# Designing a minibinder against a JAB1/MPN/MOV34 metalloenzyme domain-containing protein

Our target is a JAB1/MPN/MOV34 metalloenzyme domain-containing protein from Bacteria candidate phyla.

Target sequence: MALESAEMKTRKPVEKPIPTGDPKLRVKPVNVVDESDLPIFIHEKTLKEIIAYSRTDKTQELGGVLVGGYYVWKERPYVEIDSYLSARLGEGRSASFTFTHDAWHDIHQRLGDIDTKMLVGWHHTHPTFGCFLSSHDRFIQDNFFNLSWQVALVVDPCRNTLSFFQWRGNDVKDCGFYLVMK

Starting minibinder: MRELYVTLKLKGLAYIQFMINGDKAKVSLIPPPSKEEIKDLSDEELKEIAREIVEIIRKALKKLFKDEEKLEEFLKENYKRWLNYLRHERDQ

Co-folded model of the target and the binder:
């Protein structure tokens, strides 16, 4: 394999009013939200899409990527998730999910110009066995979602539970989030 | 704001994304090398690939880090990370 010289583009941090301050939006905390946590916002339409997808196959793990932005408002960083790309070429097994090379290539092509869209995290399912990050999931988190603002969403479509996970130092902890509704 | 987000677009389909906070950075490569590209490679060949990735990262970051010693520490950790990843993918 040979990597060619790269064309570098630098993005300055994007200022964007945090959704809790927008009078046109309803924002609901879900699970336990700690003030010291990175705030995670997900649009209701997107979460419904992810849950519906999670229910399409309960015999193996499914996965995909969370798309949106990493923003700052009044010096407080936050993540907003506004779309989802399923890993339709990913490899699901009864108790693991893997982003294959083909899955990554497909996601990259569907994402298009990365300057305007960011991979803010990933999602996968745990049919019947609850919401946590296994050692295999940690390998994925450590290698492909290792920026401090990149999160994980686990959905158990059989127990109808879900949880977000975020970085805390070199470890990953479960956390609450905000549901953004119109 | 103390954090700087940088995206480095490689020709073709690969991207290197990283965030810089003072003298620290984290990096992802998307997409990673394919399993077909690495499944038959020796450990020494995997080390060469990891070194190539690190050299691209070095060239991109040297203008952004002021402390060269901290840049070298980051590059050493990134080398270990990519080498461990490549070994894992080859051996599956």
């Amino acid at each position: 394999m040979a990597l060619e010289s790269a064309e570098m583009k630098t993005r300055k941090p994007v200022e964007k009013p945090i959704p809790t301050g927008d009078p046109k939006l309803r924002v609901k905390p879900v699970n336990v939200v700690d003030e010291s946590d990175l705030p995670i916002f997900i649009h209701e339409k997107t979460l419904k899409e992810i849950i519906a997808y999670s229910r399409t196959d309960k015999t193996q793990e499914l996965g995909g990527v969370l798309v949106g932005g990493y923003y700052v408002w009044k010096e407080r960083p936050y993540v907003e998730i506004d779309s989802y790309l399923s890993a339709r070429l990913g490899e699901g097994r009864s108790a693991s999910f893997t982003f294959t090379h083909d899955a990554w290539h497909d996601i990259h092509q569907r994402l298009g110009d990365i300057d305007t869209k960011m991979l803010v995290g990933w999602h996968h399912t745990h049919p019947t066995f609850g919401c946590f990050l296994s050692s295999h999931d940690r390998f994925i988190q450590d290698n492909f979602f290792n920026l401090s603002w990149q999160v994980a969403l686990v959905v158990d479509p059989c127990r109808n539970t879900l949880s977000f996970f975020q970085w805390r130092g070199n470890d990953v902890k479960d956390c609450g989030f905000y549901l953004v509704m119109k | 704001m103390r954090e700087l987000y940088v995206t480095l677009k490689l020709k073709g389909l690969a991207y290197i994304q990283f965030m810089i906070n003072g003298d620290k950075a984290k990096v992802s490569l998307i997409p990673p090398p394919s399993k077909e590209e690495i499944k038959d490679l020796s450990d020494e060949e995997l080390k060469e690939i990891a070194r190539e990735i690190v050299e691209i990262i070095r060239k991109a970051l040297k203008k952004l880090f002021k402390d060269e010693e901290k840049l070298e520490e980051f590059l050493k950790e990134n080398y270990k990370r990519w080498l461990n990843y490549l070994r894992h993918e080859r051996d599956q």

Every structure and binding outcome you will meet here is computed, and none is measured.

## p.Leu64Lys

We begin with Leu64, in the binder's first helix. The starting design has no reliable pose, so we cannot say what it touches. If we introduce lysine, we see looser predicted binding. The mutant cannot be placed reliably either, leaving no contacts to interpret, and we keep leucine.

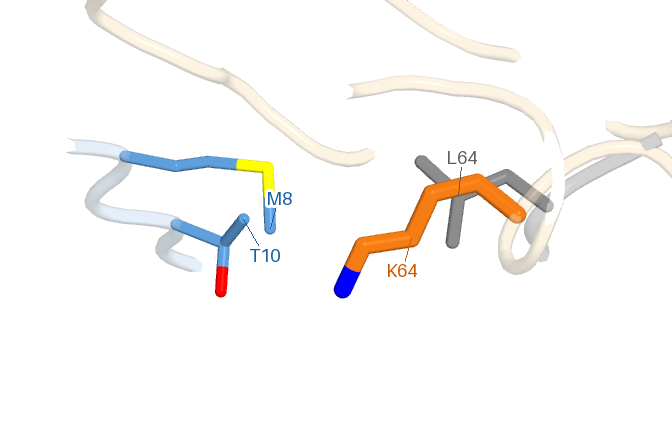
Here is p.Leu64Lys with target Met8 and Thr10, the old side chain gray, the new one orange and target residues blue. Only one of the repeated predictions is pictured each time, with dashes for its possible hydrogen bonds; the text follows the consensus of the predictions, so the two can differ.

## p.Tyr5Leu

Now take Tyr5, in the binder's first strand, its partners likewise unknown. In the prediction, leucine outperforms the incumbent, our best design so far, and takes over. A credible pose appears: Leu5 hydrogen-bonds backbone to backbone with target Arg11 and rests against Tyr70. Perhaps the smaller side chain lets the strands come together.

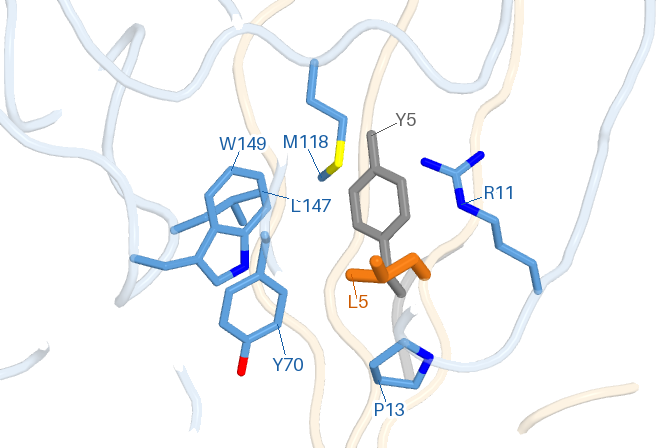
Here is p.Tyr5Leu with target Arg11, Pro13, Tyr70 and Trp149.

## p.Val6Leu + p.Leu10His + p.Glu89Ser

In that same strand, Val6 lies against target Met8 and Thr10, and Leu10 grazes Glu4, Ser5 and Ala6. Glu89, in the binder's second helix, brushes target Phe139. The binder bearing these mutations is predicted to stick worse than the incumbent. Its pose becomes uncertain, we cannot single out a cause, and we keep none of them.

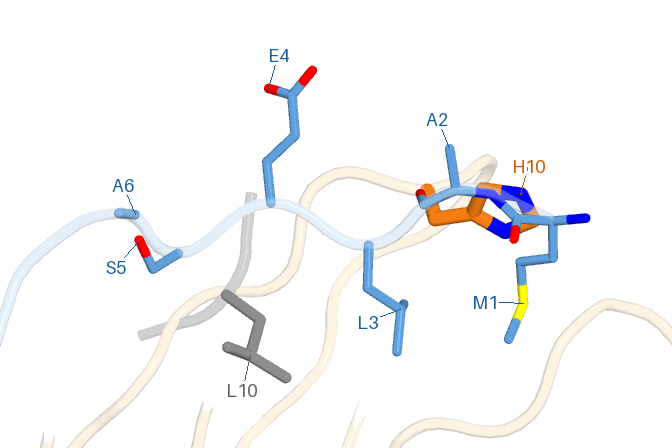
Here is p.Leu10His, laid onto the earlier design's pose, with target Met1 through Ala6.

## p.Glu89Arg

What about reversing the charge of Glu89 alone, at the edge of target Phe139? Versus the incumbent, this mutant is predicted to bind worse, again without a dependable pose. So faint a contact hardly explains that. Glutamate stays.

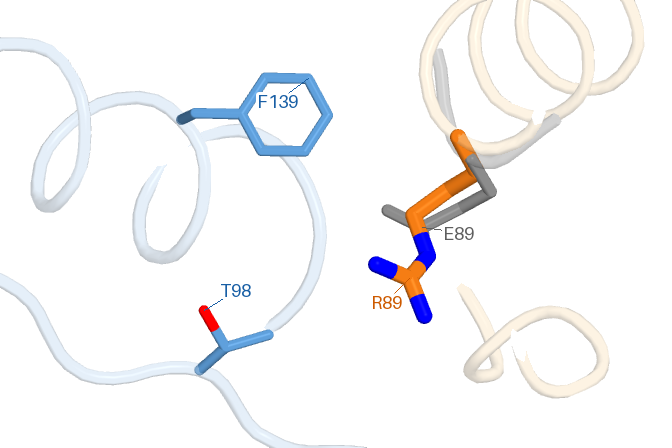
Here is p.Glu89Arg with target Thr98 and Phe139.

## p.Leu29Trp + p.Arg81Ile + p.Tyr85Phe

Leu29, in the binder's third strand, pairs its backbone with target Asn143 and contacts Phe144. From the second helix, Arg81 hydrogen-bonds to the backbone of target Asp142 and Asn143, while Tyr85 leans on Phe139, Asn143 and Phe144.

Introduce all three mutations, and we see far looser predicted binding, so we discard them. No trustworthy pose remains. Tryptophan may crowd the site, and isoleucine cannot make arginine's side-chain hydrogen bonds, but we cannot separate the effects.

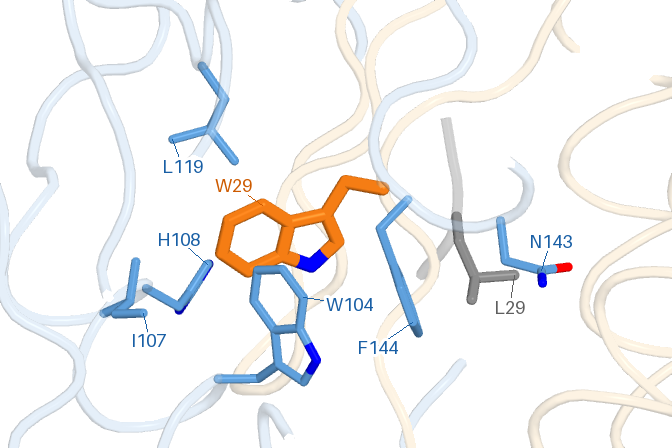
Here is p.Leu29Trp with target Trp104, His108, Asn143 and Phe144.

## p.Leu13Phe + p.Lys26Arg

Leu13, in the binder's second strand, touches target Leu3; Lys26, in the third, just reaches Asn146 and Leu147. This pair outperforms the incumbent in the prediction, and we carry both forward.

Phe13 now meets target His101, His105 and His108. Arg26 hydrogen-bonds to Asn170 and the Asn146 backbone, which binder Ser28 also engages. A broad aromatic ring or arginine's extra hydrogen-bond donors could each account for the gain.

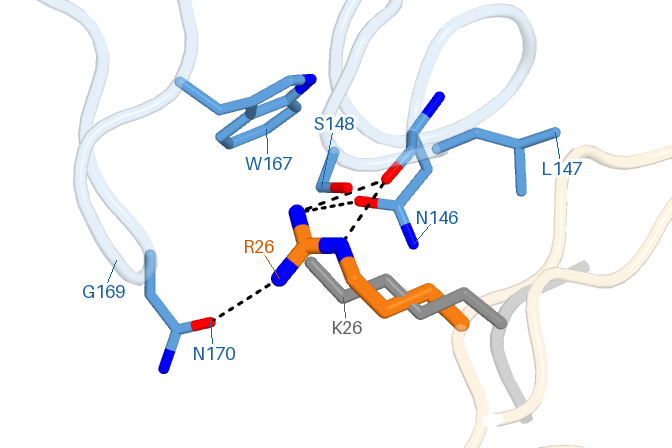
Here is p.Lys26Arg with target Asn146, Leu147 and Asn170.

## p.Lys9Glu + p.Met19Glu + p.Ile56His

Binder Lys9, in the first strand, pairs with the backbone of target Glu7 and forms a salt bridge with Asp113. Met19, in the second strand, contacts target Tyr70 and Trp149, and Ile56, in the first helix, contacts Leu3. The triple mutant is predicted to stick better than the incumbent and replaces it.

Glu9 keeps the pairing but gives up the salt bridge and sits near Glu7's like charge. Glu19 hydrogen-bonds to the side chain and backbone of target Ser148, which may compensate, though no mutation is tested alone. His56 stays on Leu3, while binder Phe13 leaves target His101 and His105.

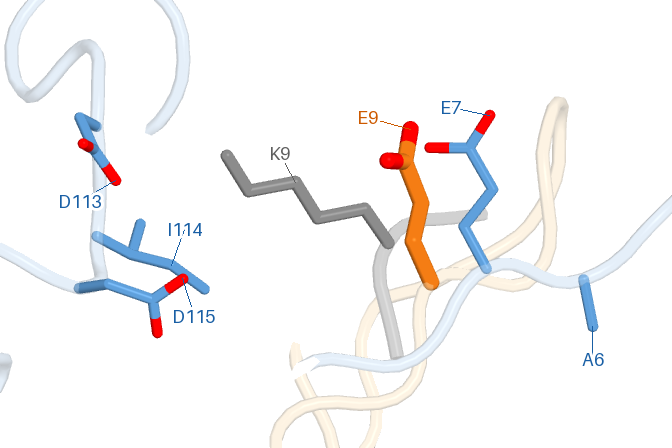
Here is p.Lys9Glu with target Glu7 and Asp113.

## p.Tyr15Trp

Tyr15, in the binder's second strand, rests on target His108. Versus the incumbent, tryptophan is predicted to bind about equally well. The larger ring also reaches target Ile114, but binder Ile30 and Pro32 lose Trp104, so gains and losses may cancel. We keep tyrosine.

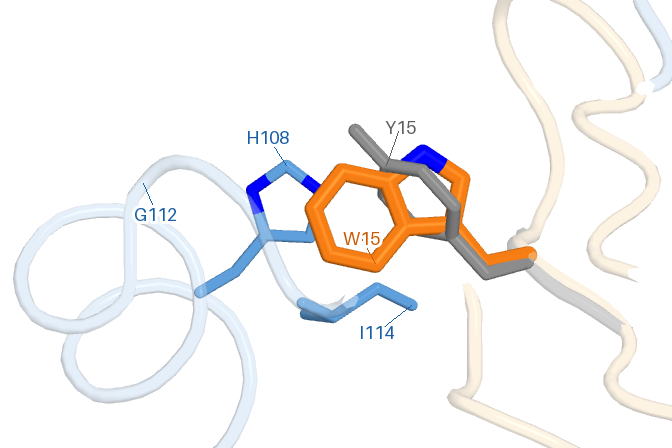
Here is p.Tyr15Trp with target His108 and Ile114.

## p.Gly12Thr

Gly12 sits in the loop between the binder's first two strands, with no lasting target contact. If we introduce threonine, predicted binding is far looser. Thr12 finds no steady partner either, while binder Lys11 loses its salt bridge to target Glu7 and Phe13 loses Leu3. The turn probably needs a backbone shape that comes easily to glycine, which we retain.

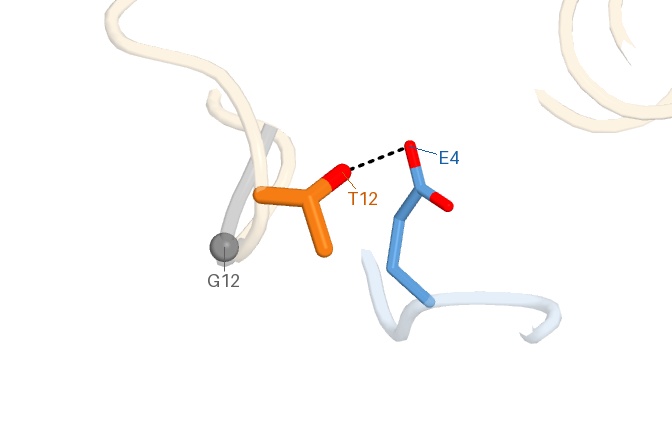
Here is p.Gly12Thr with target Glu4.

## p.Thr7His

Back in the first strand, binder Thr7 pairs with the backbone of target Lys9 and hydrogen-bonds to Asp115. In the prediction, histidine underperforms the incumbent by a wide margin. It preserves the pairing but exchanges the Asp115 bond for contact with Ile114. A small hydroxyl side chain seems to fit better than a ring, so threonine stays.

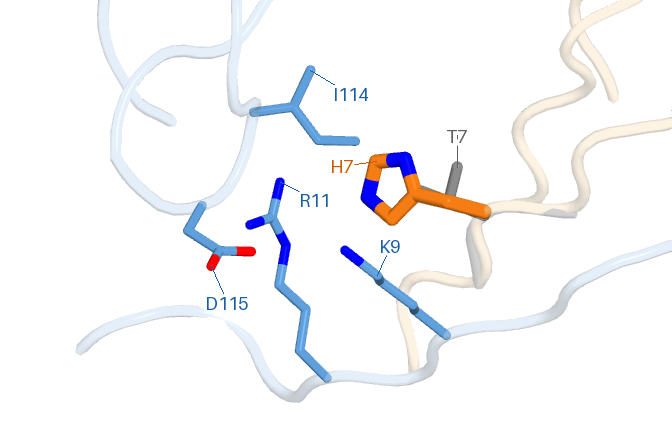
Here is p.Thr7His with target Lys9, Ile114 and Asp115.

## p.Val6Ala

Next door, binder Val6 lies against target Met8 and Thr10. The binder bearing alanine is predicted to stick better and becomes our incumbent.

Ala6 has the same partners, but the backbone pairing shifts. Binder Glu9 switches from target Glu7 to Ala6, binder Lys11 pairs with target Glu4, and binder Thr7 releases target Lys9. Less bulk may let the target's N-terminal stretch settle differently along the strand.

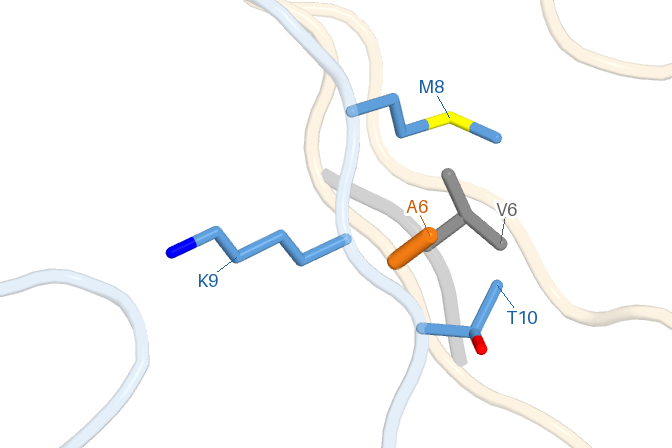
Here is p.Val6Ala with target Met8, Lys9 and Thr10.

## p.Leu4Val + p.Gln17Phe + p.His88Lys

Leu4, in the binder's first strand, touches target Thr10. Gln17, in the second, skims Ile114, Leu147 and Gln150, and His88, in the second helix, rests on Phe139. Versus the incumbent, this set is predicted to bind far worse, and we drop it. No pose is dependable. Burying a bulky ring at position 17 could hurt, as could losing one at 88.

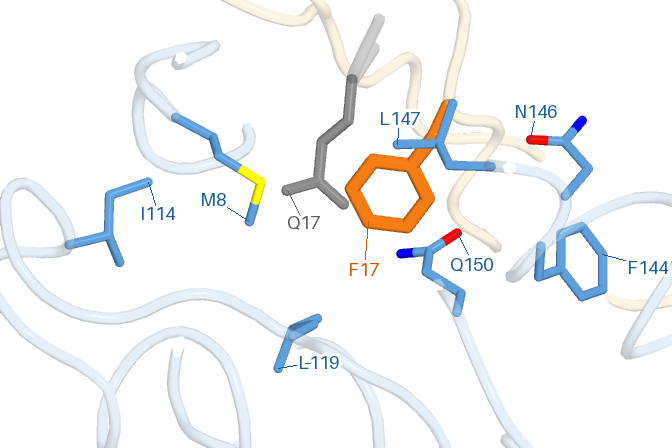
Here is p.Gln17Phe with target Ile114, Leu147 and Gln150.

## p.Glu37Leu

Glu37, in a binder loop, only grazes target Met1. If we introduce leucine, we see tighter predicted binding, so we adopt it. Leu37 is just as peripheral, and its own contact does not explain the gain. The effect may be indirect: binder Gln17 now hydrogen-bonds to target Gln150, and binder Pro31 moves from Trp104 to His108.

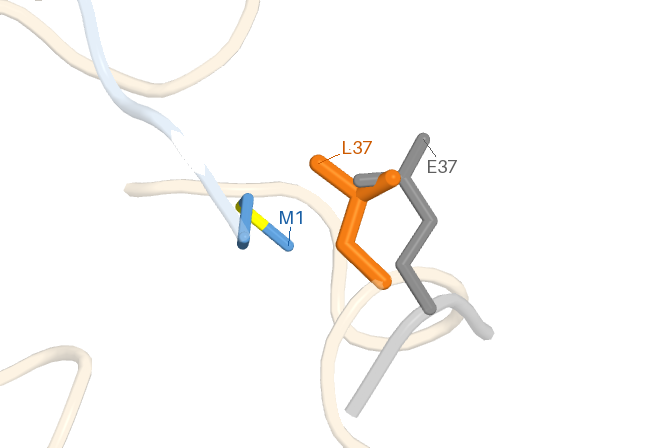
Here is p.Glu37Leu with target Met1.

## p.Ala6Val

Suppose we restore valine at binder Ala6, against target Met8 and Thr10. In the prediction, this falls far behind the incumbent. Val6 keeps those partners, but the earlier pairing returns, putting binder Glu9 beside the negative charge of target Glu7, and binder Leu5 loses packing against Arg11 and Pro13. Again the evidence suggests that small is better here, and alanine stays.

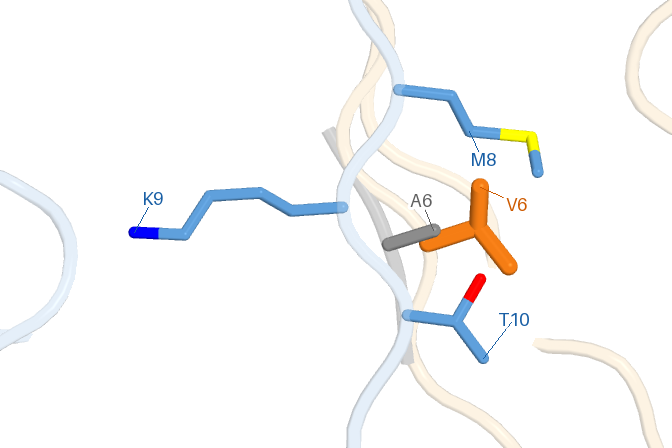
Here is p.Ala6Val with target Met8, Lys9 and Thr10.

## p.Glu52Gln

Glu52, in the binder's first helix, touches target Leu3 and hydrogen-bonds to its backbone. The binder bearing glutamine is predicted to stick about as well as the incumbent. The amide also bonds to the Met1 backbone, while binder Pro31 loses target His108. Charge seems to matter little here, and the incumbent stands.

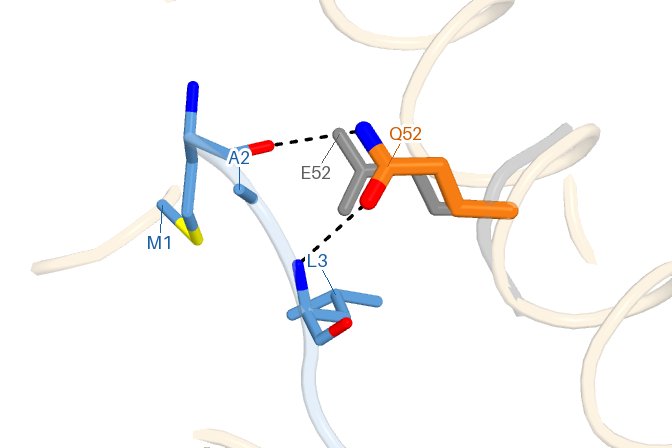
Here is p.Glu52Gln with target Met1, Ala2 and Leu3.

## p.Pro31Glu + p.Glu52Gln + p.Tyr85Phe

Pro31, in the binder's third strand, touches target His108, Glu52 holds Leu3, and Tyr85 lies against Phe139, Asn143 and Phe144. Versus the incumbent, this combination is predicted to bind better, and we keep all three.

Glu31 and Phe85 retain their partners, and Gln52 again reaches Met1. Binder Ile30 leaves target Trp104 and Leu119 but gains a backbone hydrogen bond to His108, and binder Thr7 pairs with target Lys9 again. Removing proline may free the strand, though that mutation is never isolated. Phe85, also present in an earlier, much poorer mutant, is evidently tolerated here.

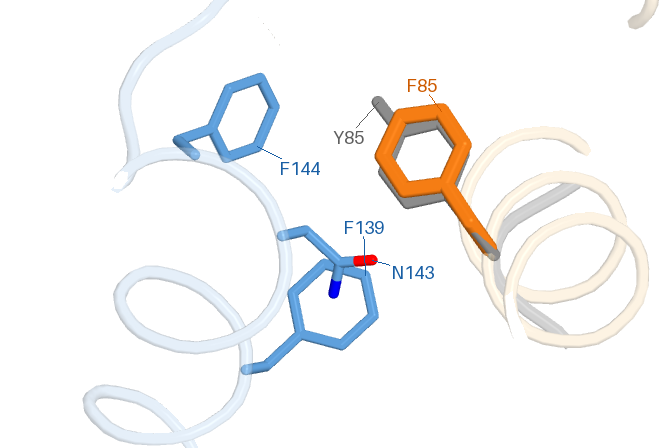
Here is p.Tyr85Phe with target Phe139, Asn143 and Phe144.

## What this target wants

That mutant is our best overall, with a confidently modelled interface and far better predicted binding than the start.

Final minibinder: MRELLATLELKGFAYIQFEINGDKARVSLIEPPSKELIKDLSDEELKEIARQIVEHIRKALKKLFKDEEKLEEFLKENYKRWLNFLRHERDQ

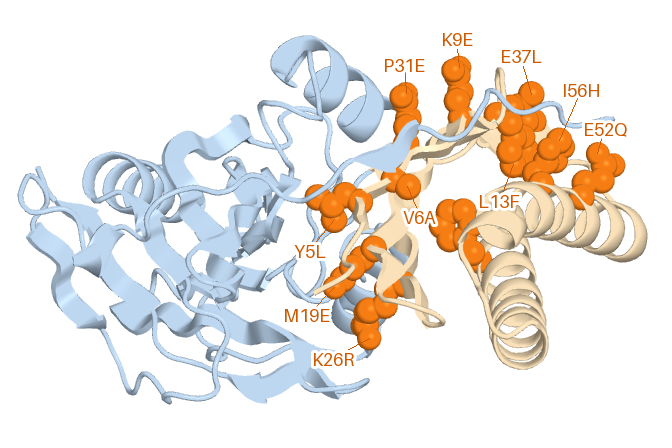
Here is the whole complex, target pale blue and binder pale orange, with side chains that differ from the start as orange spheres.

The predictions favor a first strand that pairs with the target's N-terminal stretch, from Glu4 to Arg11. On the binder, that means leucine at 5 against target Tyr70 and Trp149, a small alanine at 6, threonine at 7 and glycine in the turn at 12. Binder Phe13, Gln52 and His56 gather around target Leu3.

Along target Asn146 to Ser148, the favored design offers hydrogen-bonding side chains: Glu19, Arg26 and Ser28. Binder Leu29 and Phe85 supply nonpolar surface for target Phe144, Phe85 and His88 set rings against Phe139, and Arg81 reaches the Asp142 backbone. Most of these are supported by contacts and combined mutations rather than individual tests.

The predictions argue against bulk at binder positions 6, 7 and 12 and against arginine at 89. They give little reward for a larger ring at 15. Above all, they favor preserving the backbone pairing, which even a small side-chain change can rearrange.